# Substitutions in a minibinder against a DUF3846 protein

The binder covers a surface of loops and strands where aromatic and aliphatic side chains lie among charged ones. This surface belongs to a DUF3846 domain-containing protein from Bacillota, and the binder is a helical minibinder of 74 residues. All structures and binding effects described here are computed, and none is measured.

Target sequence: MKNTITALKIAPHKAPEEIEIINSLAALQKEVNGHIEVAYPFVDNVGLVMNEDGKFNGMALNRALRTADGEMYDIVAGTFLVVGLGEEDFCSLTDMQLNTYKEMFRAPEVFAWIDQQIIAIPEK

Starting binder: SSNKAYERYVERLEEVAERRLKKLDDEEEREEEIEFLYEPFLSVLPVYKKAYPDLDVEEAKEEVKEMLEEILNQ

Co-folded model of the target and the binder:
């Protein structure tokens, strides 16, 4: 059986979905609808796989990225994946990582302009 | 405080603009693409200002506009 990993898929307006995905460039590109970019916003051994052009091709704003103090410092546009980081390749998320990031990204967010500021609001 | 997320955004925007405009020969389409790229920048700029209060919003707008216009004229 081929190189399958457990990841989280986080689409706009949806709660995180646990998925099994082939660990290949083509499979990752299919999930994010284009060429990929990987971000490492956490101290943990995980990466966020996202569309490299997501903020520039009209994709919906999806989730805020926040500091440990809870301050929004960035936004991810479009569908993204949370994947584990192995020594030389992506790997499956552990059960602890799955729980952590399901909780972190549990509530879909909408973004609103209010008085020259942008805020992130949980959808439900 | 570090503007790392903002700096990455601007670097990526420059790369995207250069790539897309190289594929477009029509001047009207090139101008429309620049506007299409500038609009999302204006939408997300408040996120970076909130995270990095020392960011000068009007200066950022002008610098990005000038960068995009320079690419348009290539």
């Amino acid at each position: 059986m081929k190189n399958t990993i457990t990841a989280l898929k986080i689409a706009p307006h949806k709660a995180p979905e646990e998925i099994e995905i082939i660990n290949s460039l083509a499979a990752l590109q299919k999930e994010v609808n284009g060429h990929i970019e990987v971000a490492y916003p956490f101290v943990d051994n995980v990466g966020l796989v996202m569309n490299e052009d997501g903020k520039f091709n009209g994709m919906a704003l999806n989730r805020a990225l926040r500091t440990a103090d809870g301050e929004m410092y960035d936004i991810v546009a479009g569908t993204f994946l949370v994947v584990g980081l192995g020594e030389e390749d992506f790997c499956s998320l552990t059960d602890m990582q799955l729980n952590t990031y399901k909780e972190m990204f549990r509530a879909p967010e909408v973004f609103a302009w209010i008085d020259q500021q942008i805020i992130a609001i949980p959808e439900k | 405080s570090s503007n790392k997320a903002y700096e990455r955004y601007v670097e990526r925007l420059e790369e995207v603009a250069e790539r897309r405009l190289k594929k477009l020969d029509d001047e009207e389409e090139r101008e429309e693409e620049i506007e299409f790229l500038y609009e999302p920048f204006l939408s997300v700029l408040p996120v970076y200002k909130k995270a990095y209060p020392d960011l000068d919003v009007e200066e950022a707008k002008e610098e990005v506009k000038e960068m995009l216009e320079e690419i348009l004229n290539q």

On the binder's first helix, Y9, L13 and V16 gather around target F56, while R12, R19 and R20 form salt bridges with target D53. The second helix runs from target F56 and N57 across to W113, I118 and the stretch from Y73 to I75. Each candidate makes a substitution in the template, the best binder so far.

## A5Y

What happens when A5, on the binder's first helix, becomes tyrosine?

A5Y is predicted to weaken binding. Alanine rests against target D74, whereas the tyrosine candidate has no reliably modelled pose. The ring may be too bulky for this spot, and the template keeps alanine.

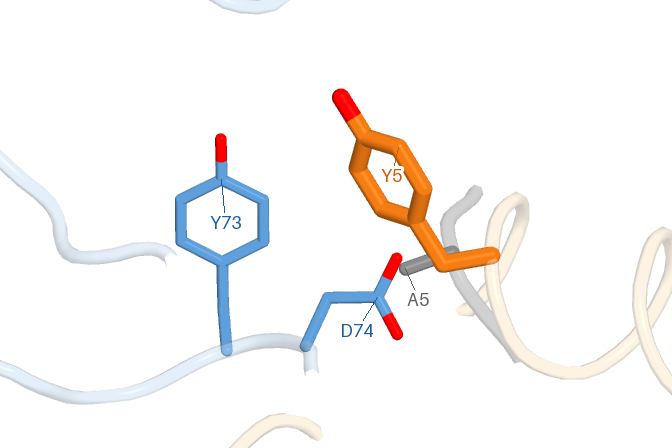
A5Y is shown near target Y73 and D74, with the old side chain gray, the new one orange and target residues blue. Only one of the repeated predictions is pictured each time, with dashes for its possible hydrogen bonds; some don't hold up in repeat predictions, and the text doesn't count them.

## V47K

How does lysine fare in place of V47, on the second helix?

The V47K candidate ranks worse and is dropped. Valine nestles against target D74, I75 and I118, and with lysine the binder's placement becomes uncertain. Despite the nearby aspartate, a long, charged chain probably fits poorly beside the isoleucines.

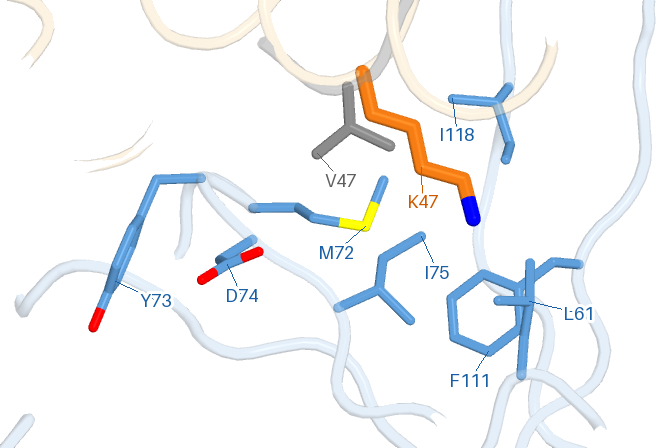
V47K is laid onto the earlier pose, among target residues including D74, I75 and I118.

## S43R

What follows from exchanging the second helix's S43 for arginine?

Predicted affinity is higher with S43R, which enters the template. The backbone hydrogen bond to target W113 persists, and arginine also lies against that tryptophan. Elsewhere, binder R20 gains a hydrogen bond to target N57, while binder R12 loses its packing and salt bridge with target E52. Arginine pairs well with aromatic rings, but the benefit could also come from the wider adjustment.

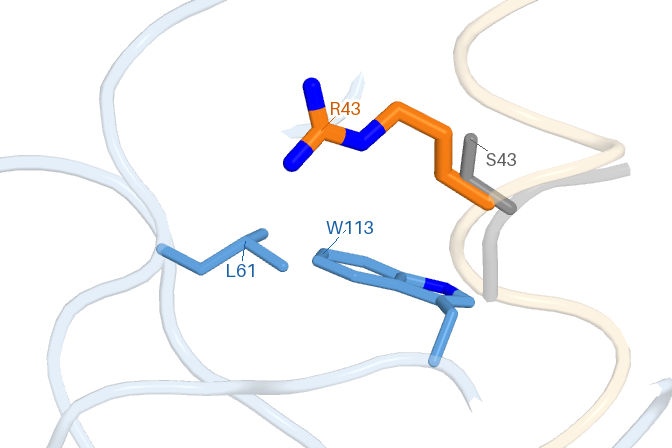
S43R appears beside target L61 and W113.

## E59K

Does reversing a charge on the third helix matter?

E59K leaves predicted affinity about the same, so it is not kept. Neither side chain makes lasting contact with the target, which likely explains the indifference. The hydrogen bond from binder R20 to target N57 disappears at no evident cost.

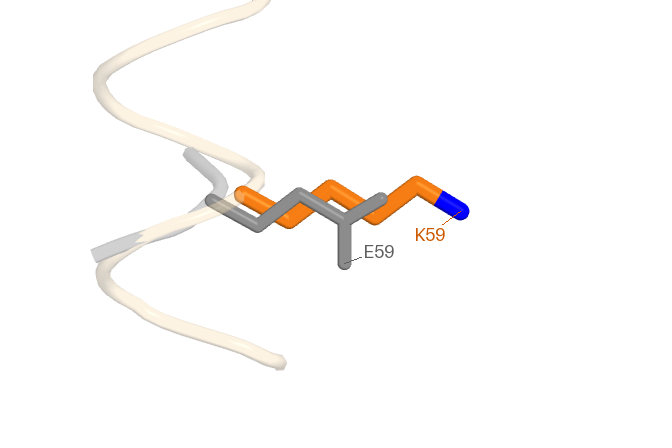
E59K is shown with no target residue close enough to draw.

## A5T

How does the binder respond to threonine at position 5?

With A5T it ranks about the same, and alanine stays. Threonine touches target D74 as alanine does, although binder Y48 stops packing against that aspartate. A modestly larger side chain seems tolerable in this template.

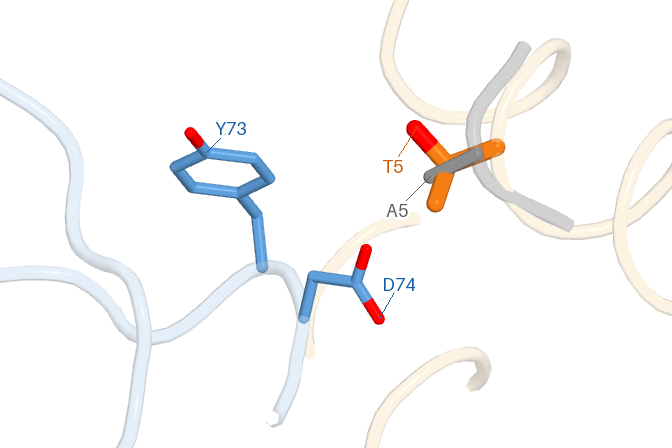
A5T is drawn with target Y73 and D74.

## K50R

What does swapping one positive side chain for another do at K50, on the second helix?

K50R has little effect on predicted binding and is set aside. Lysine only grazes target I118, while arginine hydrogen-bonds to that residue's backbone and leans on target M72. Binder R20, meanwhile, loses its hydrogen bond to target N57. New local contacts need not add up to a net gain.

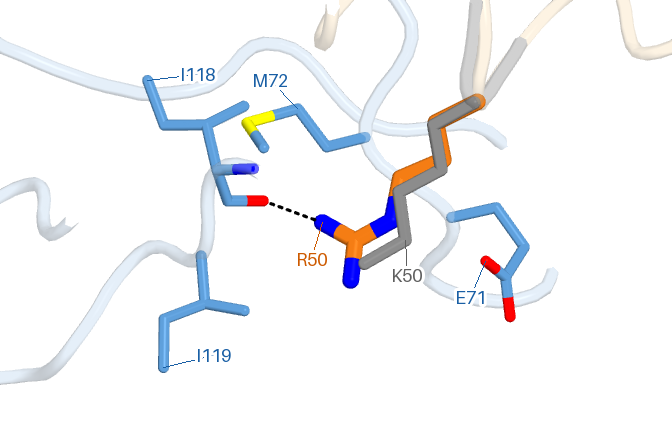
K50R is shown with target E71, M72, I118 and I119.

## V44A

What comes of trimming V44, on the second helix, to alanine?

The V44A candidate is predicted to bind far more weakly, so valine remains. V44 merely brushes target L61 and I75, yet the alanine version cannot be placed with confidence. Such light contacts do not explain so large a loss, though valine may help support the helix.

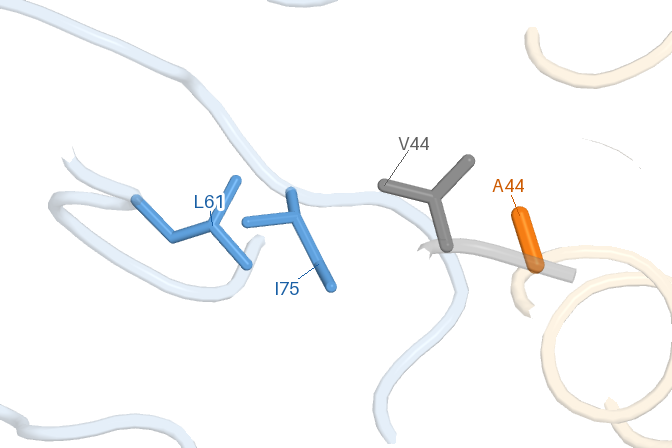
V44A appears next to target L61 and I75.

## A51G

What if A51, on the same helix, becomes glycine?

A51G is predicted to strengthen binding greatly, and the template becomes S43R+A51G. Alanine's contact with target Y73 gives way to a hydrogen bond between the backbones of glycine and target M72. Binder K50 also settles against target I118, while binder R20 loses its bond to target N57. Removing the methyl group plausibly lets the main chains approach more closely.

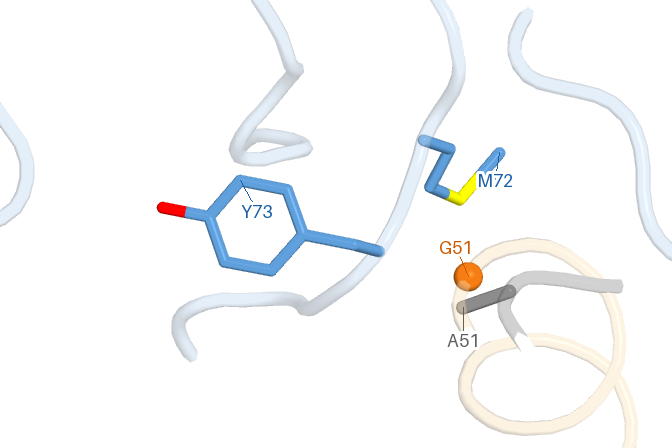
A51G is drawn beside target M72 and Y73.

## A5T on S43R+A51G

How does threonine at position 5 fare in this template?

Here A5T ranks worse and is discarded. Alanine contacts target D74, but threonine now meets target Y73 instead. The same substitution is neutral without G51, which suggests that glycine alters the binder's seating and leaves less tolerance for bulk here.

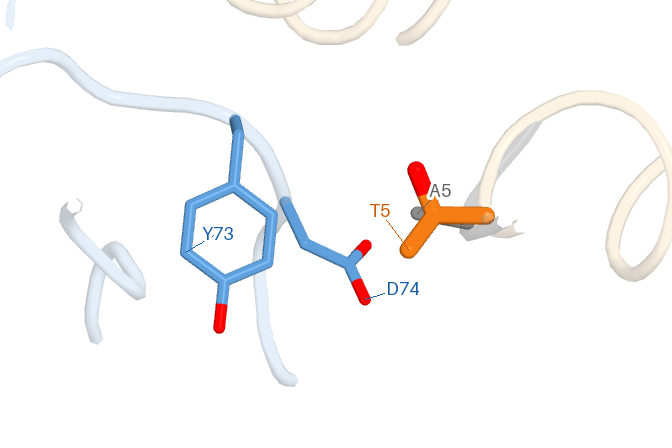
A5T is shown alongside target Y73 and D74.

## Y48R

What is the effect of arginine in place of Y48, on the second helix?

Predicted affinity is far lower with Y48R, and tyrosine is retained. Y48 hydrogen-bonds to target K55 and D74 and lies against the latter, while the candidate yields no trustworthy pose. Arginine could pair with aspartate, but it may repel the lysine, and it lacks the rigid ring.

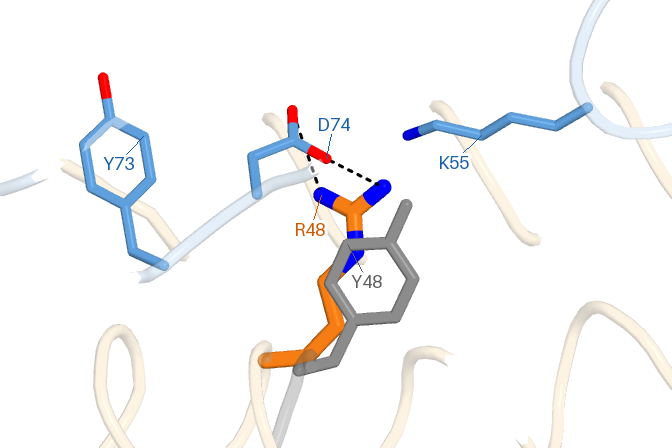
Y48R appears with target K55, Y73 and D74.

## V47Y

How does tyrosine compare with valine at binder position 47?

V47Y ranks far worse, leaving the template unchanged. Valine now sits among target M72, D74, I75 and I118, and no dependable complex emerges with tyrosine. As with lysine, the side chain may simply be too large for the space.

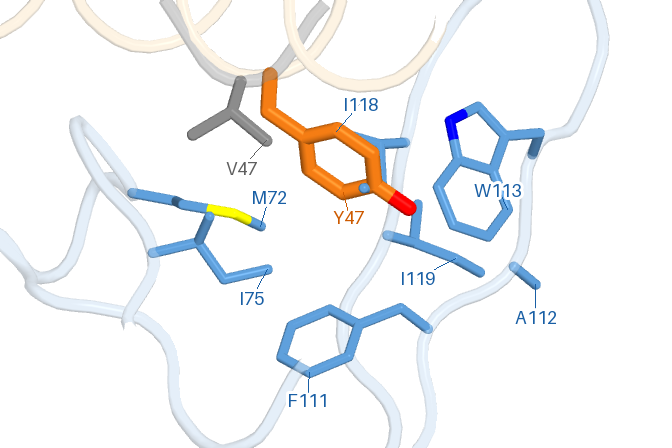
V47Y is laid onto the earlier pose, near target residues including M72, I75, F111 and I118.

## E70K

What does a positive charge do at E70, on the third helix?

The E70K candidate ranks level with the template and is not adopted. Neither glutamate nor lysine engages the target steadily. Binder R12 regains its salt bridge with target E52, without appreciable predicted benefit.

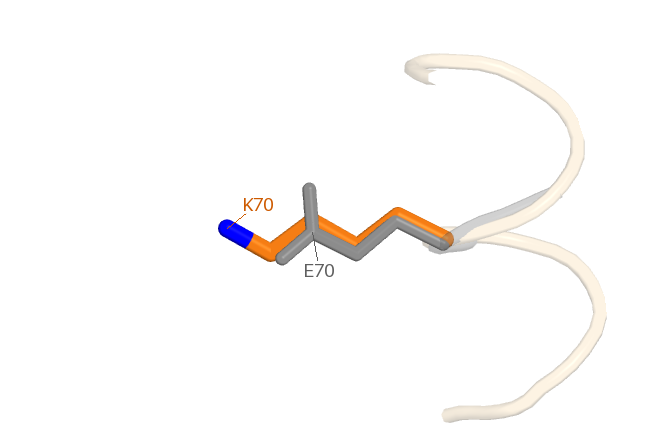
E70K is shown with no target residue within drawing range.

## K50L

What happens if binder K50 becomes an uncharged leucine?

K50L leaves predicted affinity essentially unchanged, and lysine stays. In this template lysine contacts target M72 and I118, whereas leucine reaches only M72. Together with the arginine result, this suggests that the position accepts varied side chains and needs no charge.

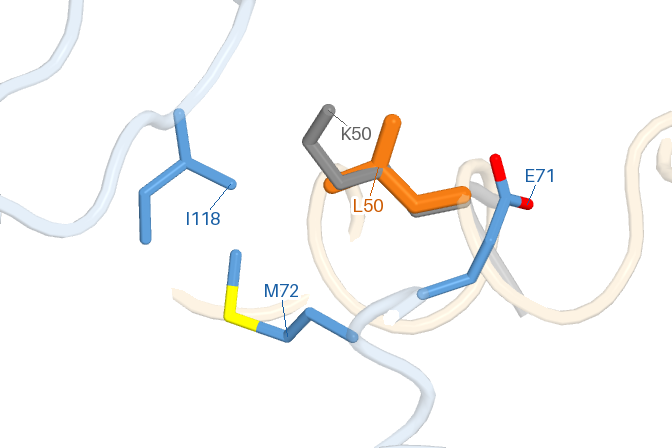
K50L is drawn with target E71, M72 and I118.

## R43S

What results from returning binder position 43 to serine?

R43S ranks about the same, so the template keeps arginine. Serine still touches target W113 but lacks the backbone hydrogen bond. Binder S2 and A5 gain contact with target Y73, and binder R12 forms a salt bridge with target E52. Binder P46 lets go of target Q117 and I118, and binder V47 of target D74. These shifts may offset each other, and arginine's earlier advantage appears to depend on the surrounding sequence.

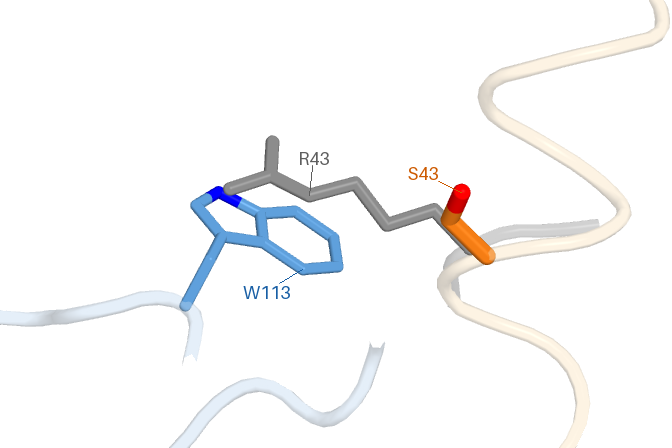
R43S is shown near target W113, with the old binder laid onto the new pose.

## V47F

What happens when phenylalanine takes the place of binder V47?

V47F is predicted to weaken binding greatly, and the template keeps valine. The smaller residue lies against target M72, D74, I75 and I118, whereas the phenylalanine candidate cannot be positioned reliably. Phenylalanine has neither lysine's charge nor tyrosine's hydroxyl, so size or shape is the likeliest problem common to all three.

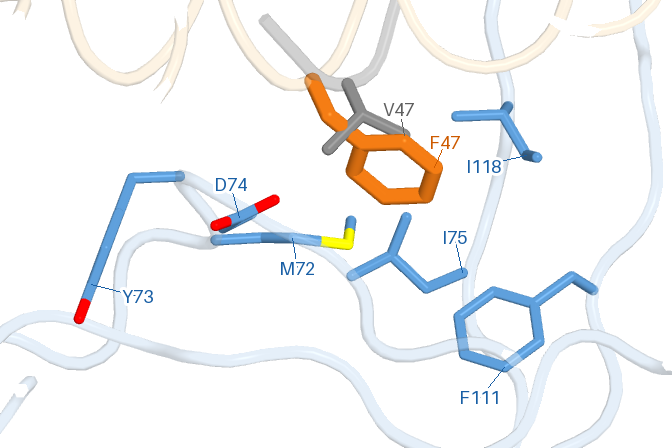
V47F is drawn among target residues including M72, D74, I75 and I118.

## P40A

How does alanine fare in place of P40, within the second helix?

The P40A candidate is predicted to bind more tightly and becomes the template. Both residues only skim target K55, and the gains lie elsewhere: binder R20 hydrogen-bonds to target N57, binder L37 rests against target F56, and binder R43 hydrogen-bonds to the backbone of target M59. Proline interrupts a helix's hydrogen bonding, so alanine may let this one sit more favorably.

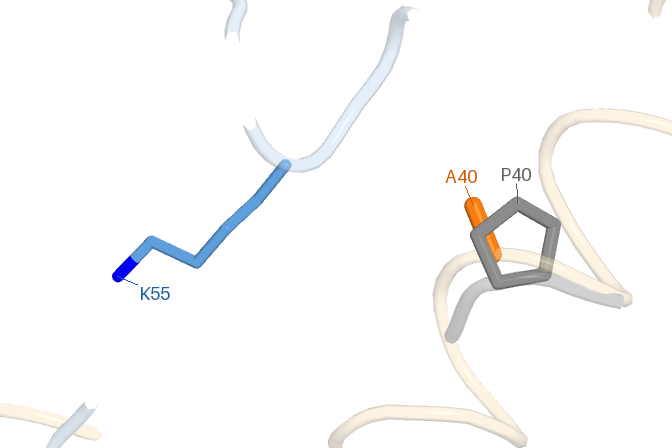
P40A appears beside target K55.

## P40A+S43R+A51G

The best design overall carries P40A+S43R+A51G and ranks far better than the starting binder, with a confidently predicted interface.

Final binder: SSNKAYERYVERLEEVAERRLKKLDDEEEREEEIEFLYEAFLRVLPVYKKGYPDLDVEEAKEEVKEMLEEILNQ

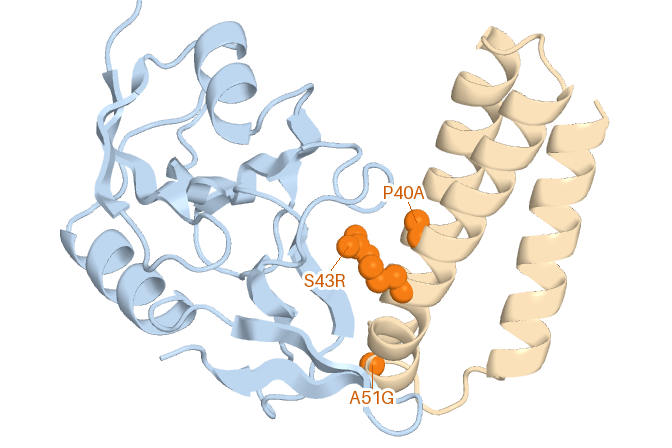
The whole final complex shows the target in pale blue and the binder in pale orange, with side chains that differ from the start as orange spheres.

## What this target wants from a binder

The predictions favor a binder that surrounds target F56 with aromatic and aliphatic side chains (Y9, L13, V16 and L37) and meets target D53 with arginines (R12, R19 and R20). No candidate varies these positions, so their roles rest on modelled contacts alone.

On the binder's second helix, the predictions favor valine at 44 and 47, tyrosine at 48 to link target K55 and D74, glycine at 51 for a backbone bond to target M72, and alanine over proline at 40. Arginine at 43 suits target W113, although serine does about as well once G51 is present. Binder position 50 is permissive, and charge reversals at 59 and 70 make little difference.

The predictions argue against lysine or aromatic rings at binder position 47, alanine at 44 and arginine at 48. Position 5 is best left as alanine, since even threonine lowers predicted affinity alongside G51.